# Mutating a minibinder against RimM

The target is ribosome maturation factor RimM from Bacteroidota.

Target sequence: MVNDNCLLIGRIAKTYGTDGEFLLKLDKQYSSDDFINEESVFVEIDGRLIPFFIEEISSRNDNSLIIKFDDIVSESRTNLILEKRVFVKYKKVRRERDGLDLFRELTGYEVIDNIHGKLGIIAELLEFNANPVFSIKSGKQEILIPANREFIESVDHKRKSILINSPKGLIDIYLNQ

Starting binder: LKERFVRMLVEELKNPEKYYPLVIGFKVRFGLTEEQAKRMVDRLREIVKTEGLGTNPEDLKIMKEKAEEVLREVKQ

Every structure and every effect on binding described here was predicted by computer rather than measured.

## Step 1: R4M and V28A

The binder's R4 lay against target F53, hydrogen-bonded to the I54 backbone and formed a salt bridge with D70. Binder V28 sat among target F52, L80 and I81. Changing both was predicted to weaken binding sharply.

M4 kept only the F53 contact, A28 fell short of I81, and a salt bridge from binder K75 to target E75 disappeared. Methionine can mimic arginine's greasy stem but not its charged tip, and alanine fills less space than valine, so either mutation could have hurt.

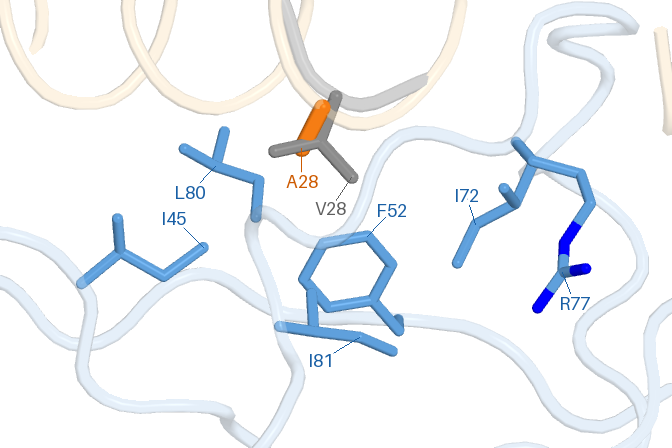
V28A near target F52, L80 and I81, with the old side chain gray, the new one orange and target residues blue. These views use one predicted model apiece and draw its polar contacts as dashes; a bond that most other predictions lack is treated as absent in the text.

## Step 2: F5Y

F5, in the binder's first helix, only grazed target F53 and D71. With tyrosine there, the design scored above the start and became the parent, the design that the next mutations were made on.

Y5 made the same light contacts. Elsewhere, binder K2 gained a salt bridge to target E55 and binder R29 a backbone hydrogen bond to target S76, while V28 lost touch with target I81. The hydroxyl may suit a spot beside an aspartate, but the ring's own contacts don't explain the gain.

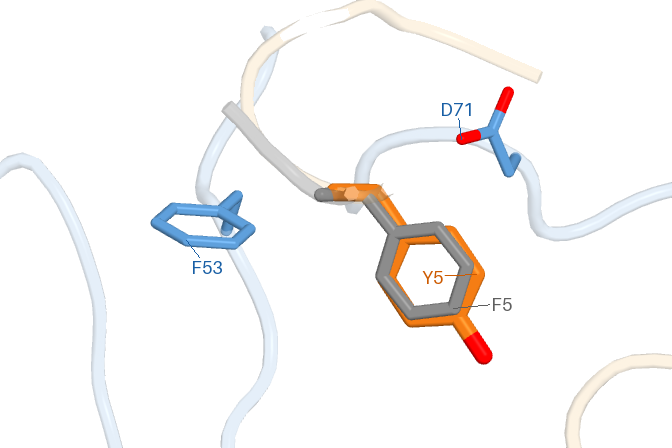
F5Y beside target F53 and D71.

## Step 3: K2N and Y5W

Binder K2 formed salt bridges with target E55 and D70, and had both packing and a backbone hydrogen bond with D71. Y5 brushed target F53 and D71. The double mutant scored far below the parent.

N2 managed only a hydrogen bond to target D70, while W5 leaned on D71. Removing a positive charge from this acidic patch is a plausible cause, though the bulkier tryptophan may share the blame.

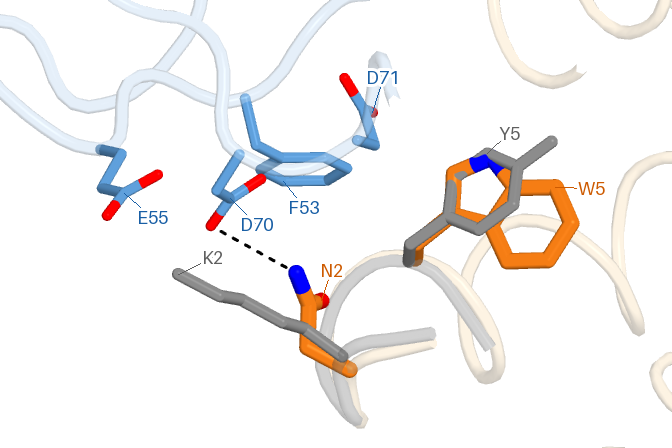
K2N and Y5W with target F53, E55, D70 and D71.

## Step 4: P21V and V28L

In the binder's second helix, P21 rested on target R48. V28 touched target F52 and L80, and its backbone hydrogen-bonded to that of R77. This pair was predicted to weaken binding.

V21 contacted target I50 instead. L28 reached I81 but lost the R77 bond, and binder R29 came off target F52. Larger side chains may have nudged the helix out of place, costing more than the new hydrophobic contacts repaid.

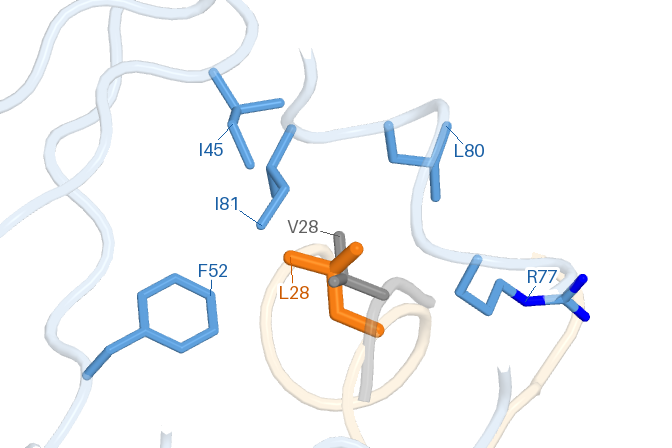
V28L among target I45, F52, R77, L80 and I81.

## Step 5: L1M and L22V

The binder's L1 lay against target D71, whereas L22 had no lasting contact with the target. Together the mutations scored above the parent, and both were kept.

M1 only skimmed D71, and V22 stayed off the interface. The contacts offer no explanation, and neither mutation can be credited separately.

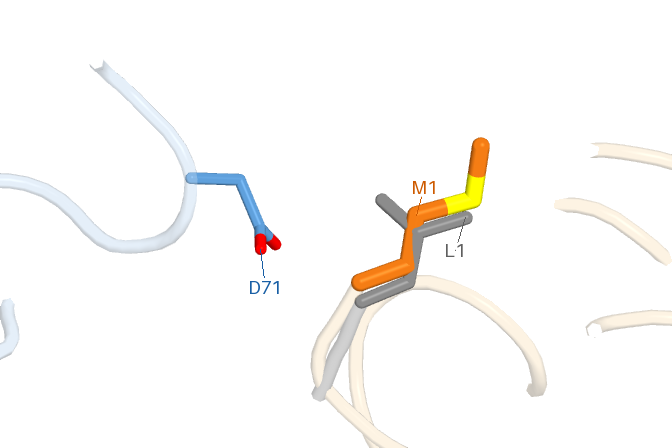
L1M next to target D71.

## Step 6: R4Q and G31P

Binder R4 still engaged target F53, I54 and D70. G31, in the loop after the second helix, lightly touched target E75, S76 and R77. Predicted binding was much weaker with these mutations.

Like methionine before it, Q4 kept F53 but lost the I54 hydrogen bond and D70 salt bridge. P31 only brushed target R77, and the backbone bonds from binder V28 to R77 and R29 to target S76 vanished. Glutamine has no charge to offer, and proline may have forced the loop into a poorer shape.

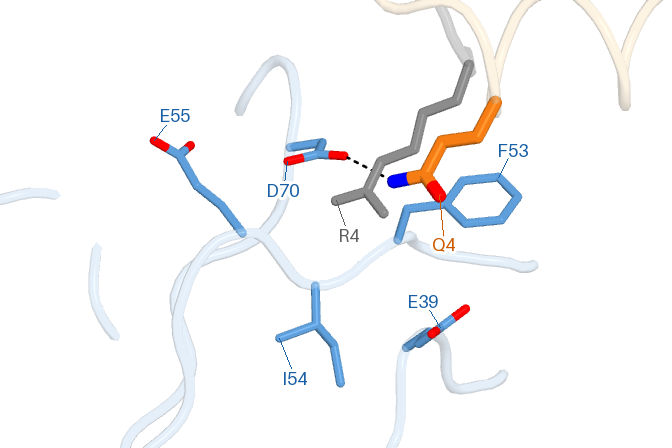
R4Q facing target F53, I54, E55 and D70.

## Step 7: F30Y

Binder F30, at the end of the second helix, made glancing contact with target E75. The tyrosine version scored about level with the parent and was not kept.

Y30 touched E75 just as lightly, so the added hydroxyl apparently found nothing useful to do.

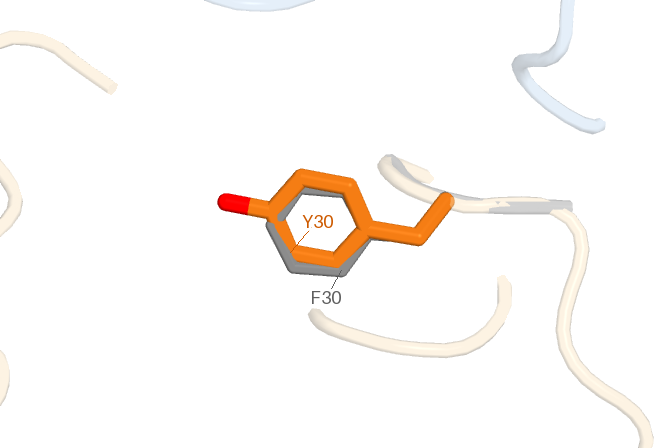
F30Y, with no target residue near enough to be drawn.

## Step 8: R4F and Y5R

Binder R4 bridged target F53, I54 and D70, and its neighbor Y5 sat at the edge of F53 and D71. Trading the order of charge and ring put the design far below the parent.

No reliable bound arrangement was predicted, so there were no new contacts to read. An arginine one position along points in a different direction from the helix and probably could not stand in for R4.

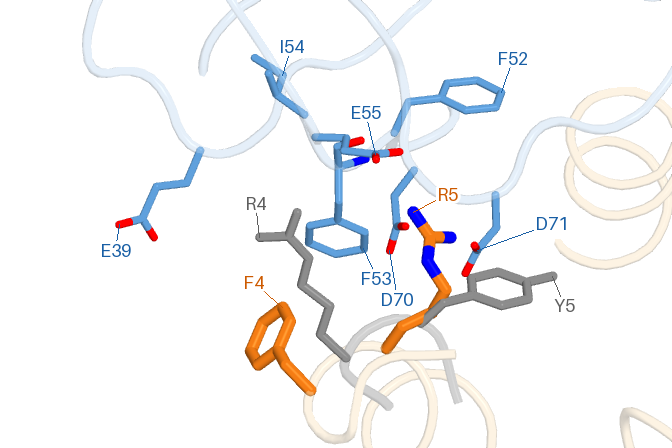
R4F and Y5R near target F53, I54, D70 and D71.

## Step 9: M1H and V28Y

Binder M1 hardly reached target D71. V28 nestled against target F52, L80 and I81, with its backbone bonded to R77. The combination was predicted to weaken binding greatly.

Again the binder's placement was too uncertain to interpret. Tyrosine may simply be too large for the hollow that held valine, although H1 was not tested separately.

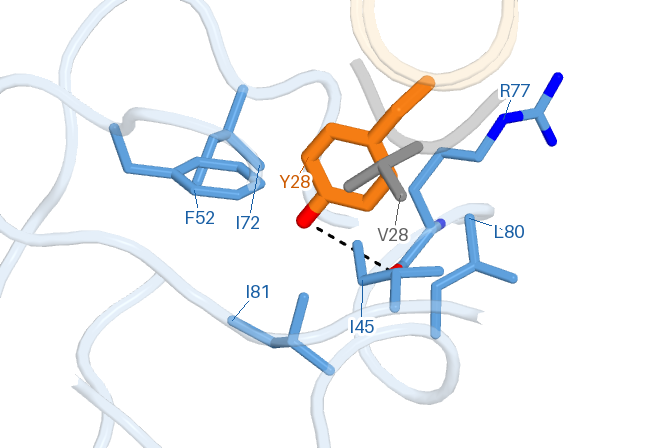
V28Y among target I45, F52, L80 and I81.

## Step 10: K27Q and F30Y

Binder K27 had only faint contact with target R77 and L80, as did F30 with target E75. This design scored above the parent and replaced it.

Q27 stayed peripheral, but Y30 now settled on target V73. Binder Y5 gained packing on target D71, P21 on I50 and V28 on T78. Binder I24 left target R48, and the backbone bonds from V28 to target R77 and R29 to S76 were lost.

F30Y alone had made little difference on the same parent, so K27Q mattered, by itself or in partnership with Y30. Removing a positive charge near target R77 may have let the helix seat better.

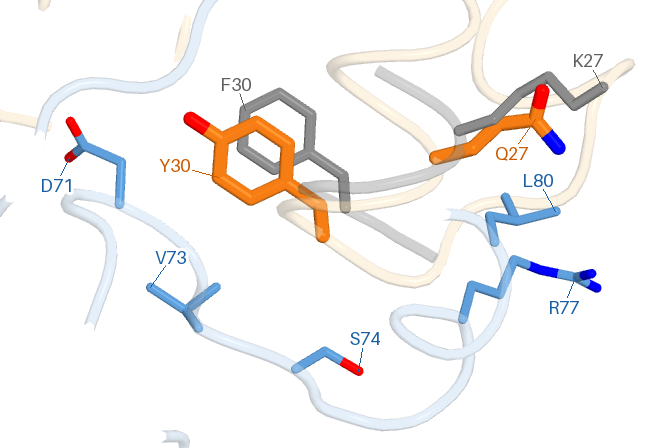
K27Q and F30Y with target V73, S74, R77 and L80.

## Step 11: R29F and L32Y

Binder R29 hydrogen-bonded to the target's P51 backbone, lay against F52, D71 and I72, and paired its own backbone with those of V73 and S74. Binder L32 had a backbone hydrogen bond with target R77. The mutant scored far below the parent.

The prediction gave no trustworthy docking. A phenylalanine side chain cannot donate the hydrogen bond to P51, which makes R29F the likelier culprit, but L32Y could also have disturbed the loop.

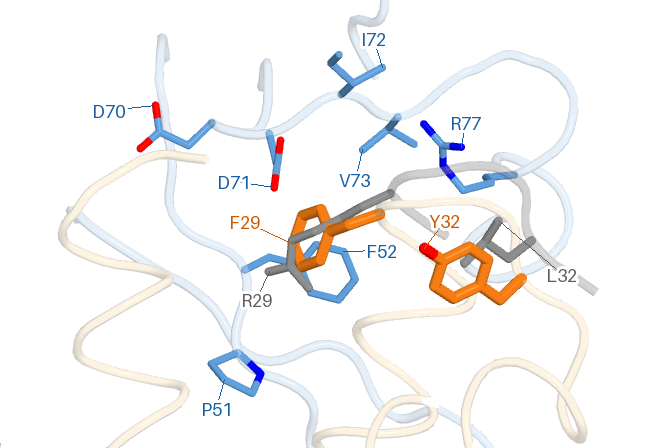
R29F and L32Y near target P51, F52, I72, V73 and R77.

## Step 12: Y30W and G31S

Binder Y30 rested on target V73, and G31 skirted target S74, S76 and R77. Enlarging both was predicted to weaken binding substantially.

S31 pressed against R77, but W30 found no stable partner. Binder P21, V28 and R29 lost their contacts with target I50, T78 and I72, respectively. The larger ring may have fitted poorly, or the turn may depend on glycine's backbone freedom.

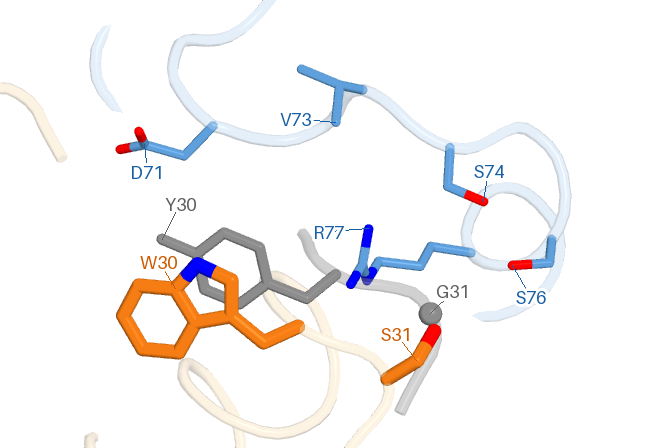
Y30W and G31S beside target V73, S74, S76 and R77.

## Step 13: T33Q

The binder's loop residue T33 just reached target R77. Glutamine left predicted binding essentially unchanged, and the parent stayed.

Q33 was equally marginal, suggesting that this rim position tolerates a different polar side chain.

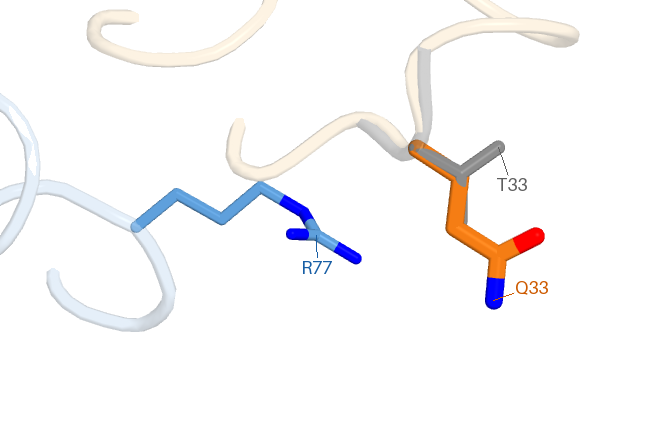
T33Q near target R77.

## Step 14: Y5V

By now binder Y5 lay against both target F53 and D71. Valine alone dropped the design far below the parent.

V5 still touched both residues, but binder K2 lost its backbone bond to D71, and P21 and V28 slipped off target I50 and T78. The aromatic ring probably helps set how the whole binder sits, and valine is also a poor helix former.

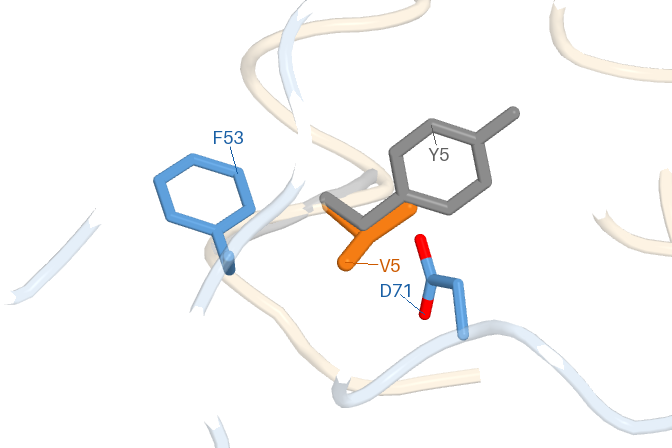
Y5V against target F53 and D71.

## Step 15: M1Y and T33I

Binder M1 and T33 were both at the fringe, near target D71 and R77, respectively. A large weakening of binding was predicted for the pair.

Y1 made no persistent contact, and I33 remained marginal. Binder K2 lost its backbone bond to target D71, while R29 gained a salt bridge there. These small shifts don't readily account for so large a drop.

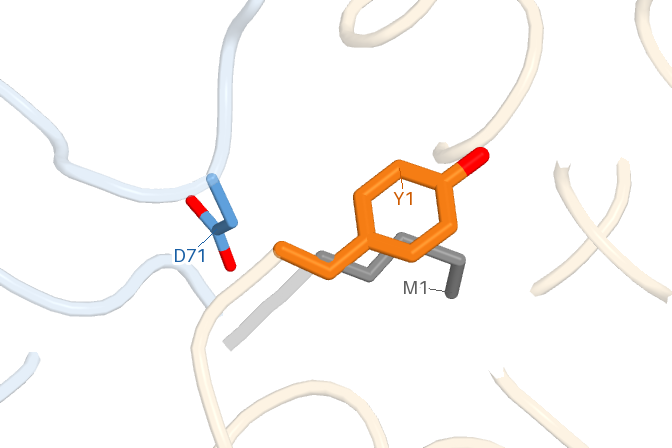
M1Y beside target D71.

## The resulting design

The best design came from step 10 and carried L1M, F5Y, L22V, K27Q and F30Y. It scored far above the start, with a confidently predicted interface.

Final binder: MKERYVRMLVEELKNPEKYYPVVIGFQVRYGLTEEQAKRMVDRLREIVKTEGLGTNPEDLKIMKEKAEEVLREVKQ

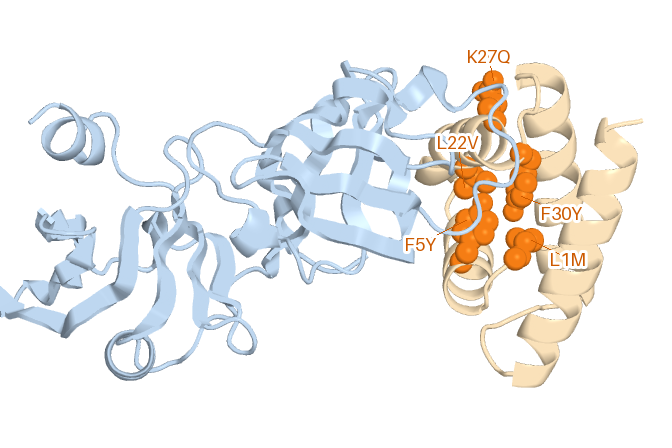
The final complex, with the target pale blue, the binder pale orange and side chains that differ from the start as orange spheres.

## What RimM wants from a binder

At the target's acidic D70 and D71, the predictions favored positive charge from binder K2 and R4, with arginine also reaching the I54 backbone. Tyrosine was the best residue tried at binder position 5, against target F53 and D71. Binder M8 covered target P51 and F53, and P21 and I24 covered the surface around I50, although M8 and I24 were never varied.

In the second helix, the predictions favored a compact hydrophobic valine at 28, set among target F52, T78, L80 and I81, and arginine at 29 to reach the P51 backbone. Neutral Q27 together with Y30, which lay on target V73, was also preferred, followed by glycine at 31.

The predictions argued against removing the charges at binder positions 2, 4 or 29, resizing V28, replacing G31 or shrinking Y5 to valine. Only the last was shown by a single mutation, so the others are inferences from pairs.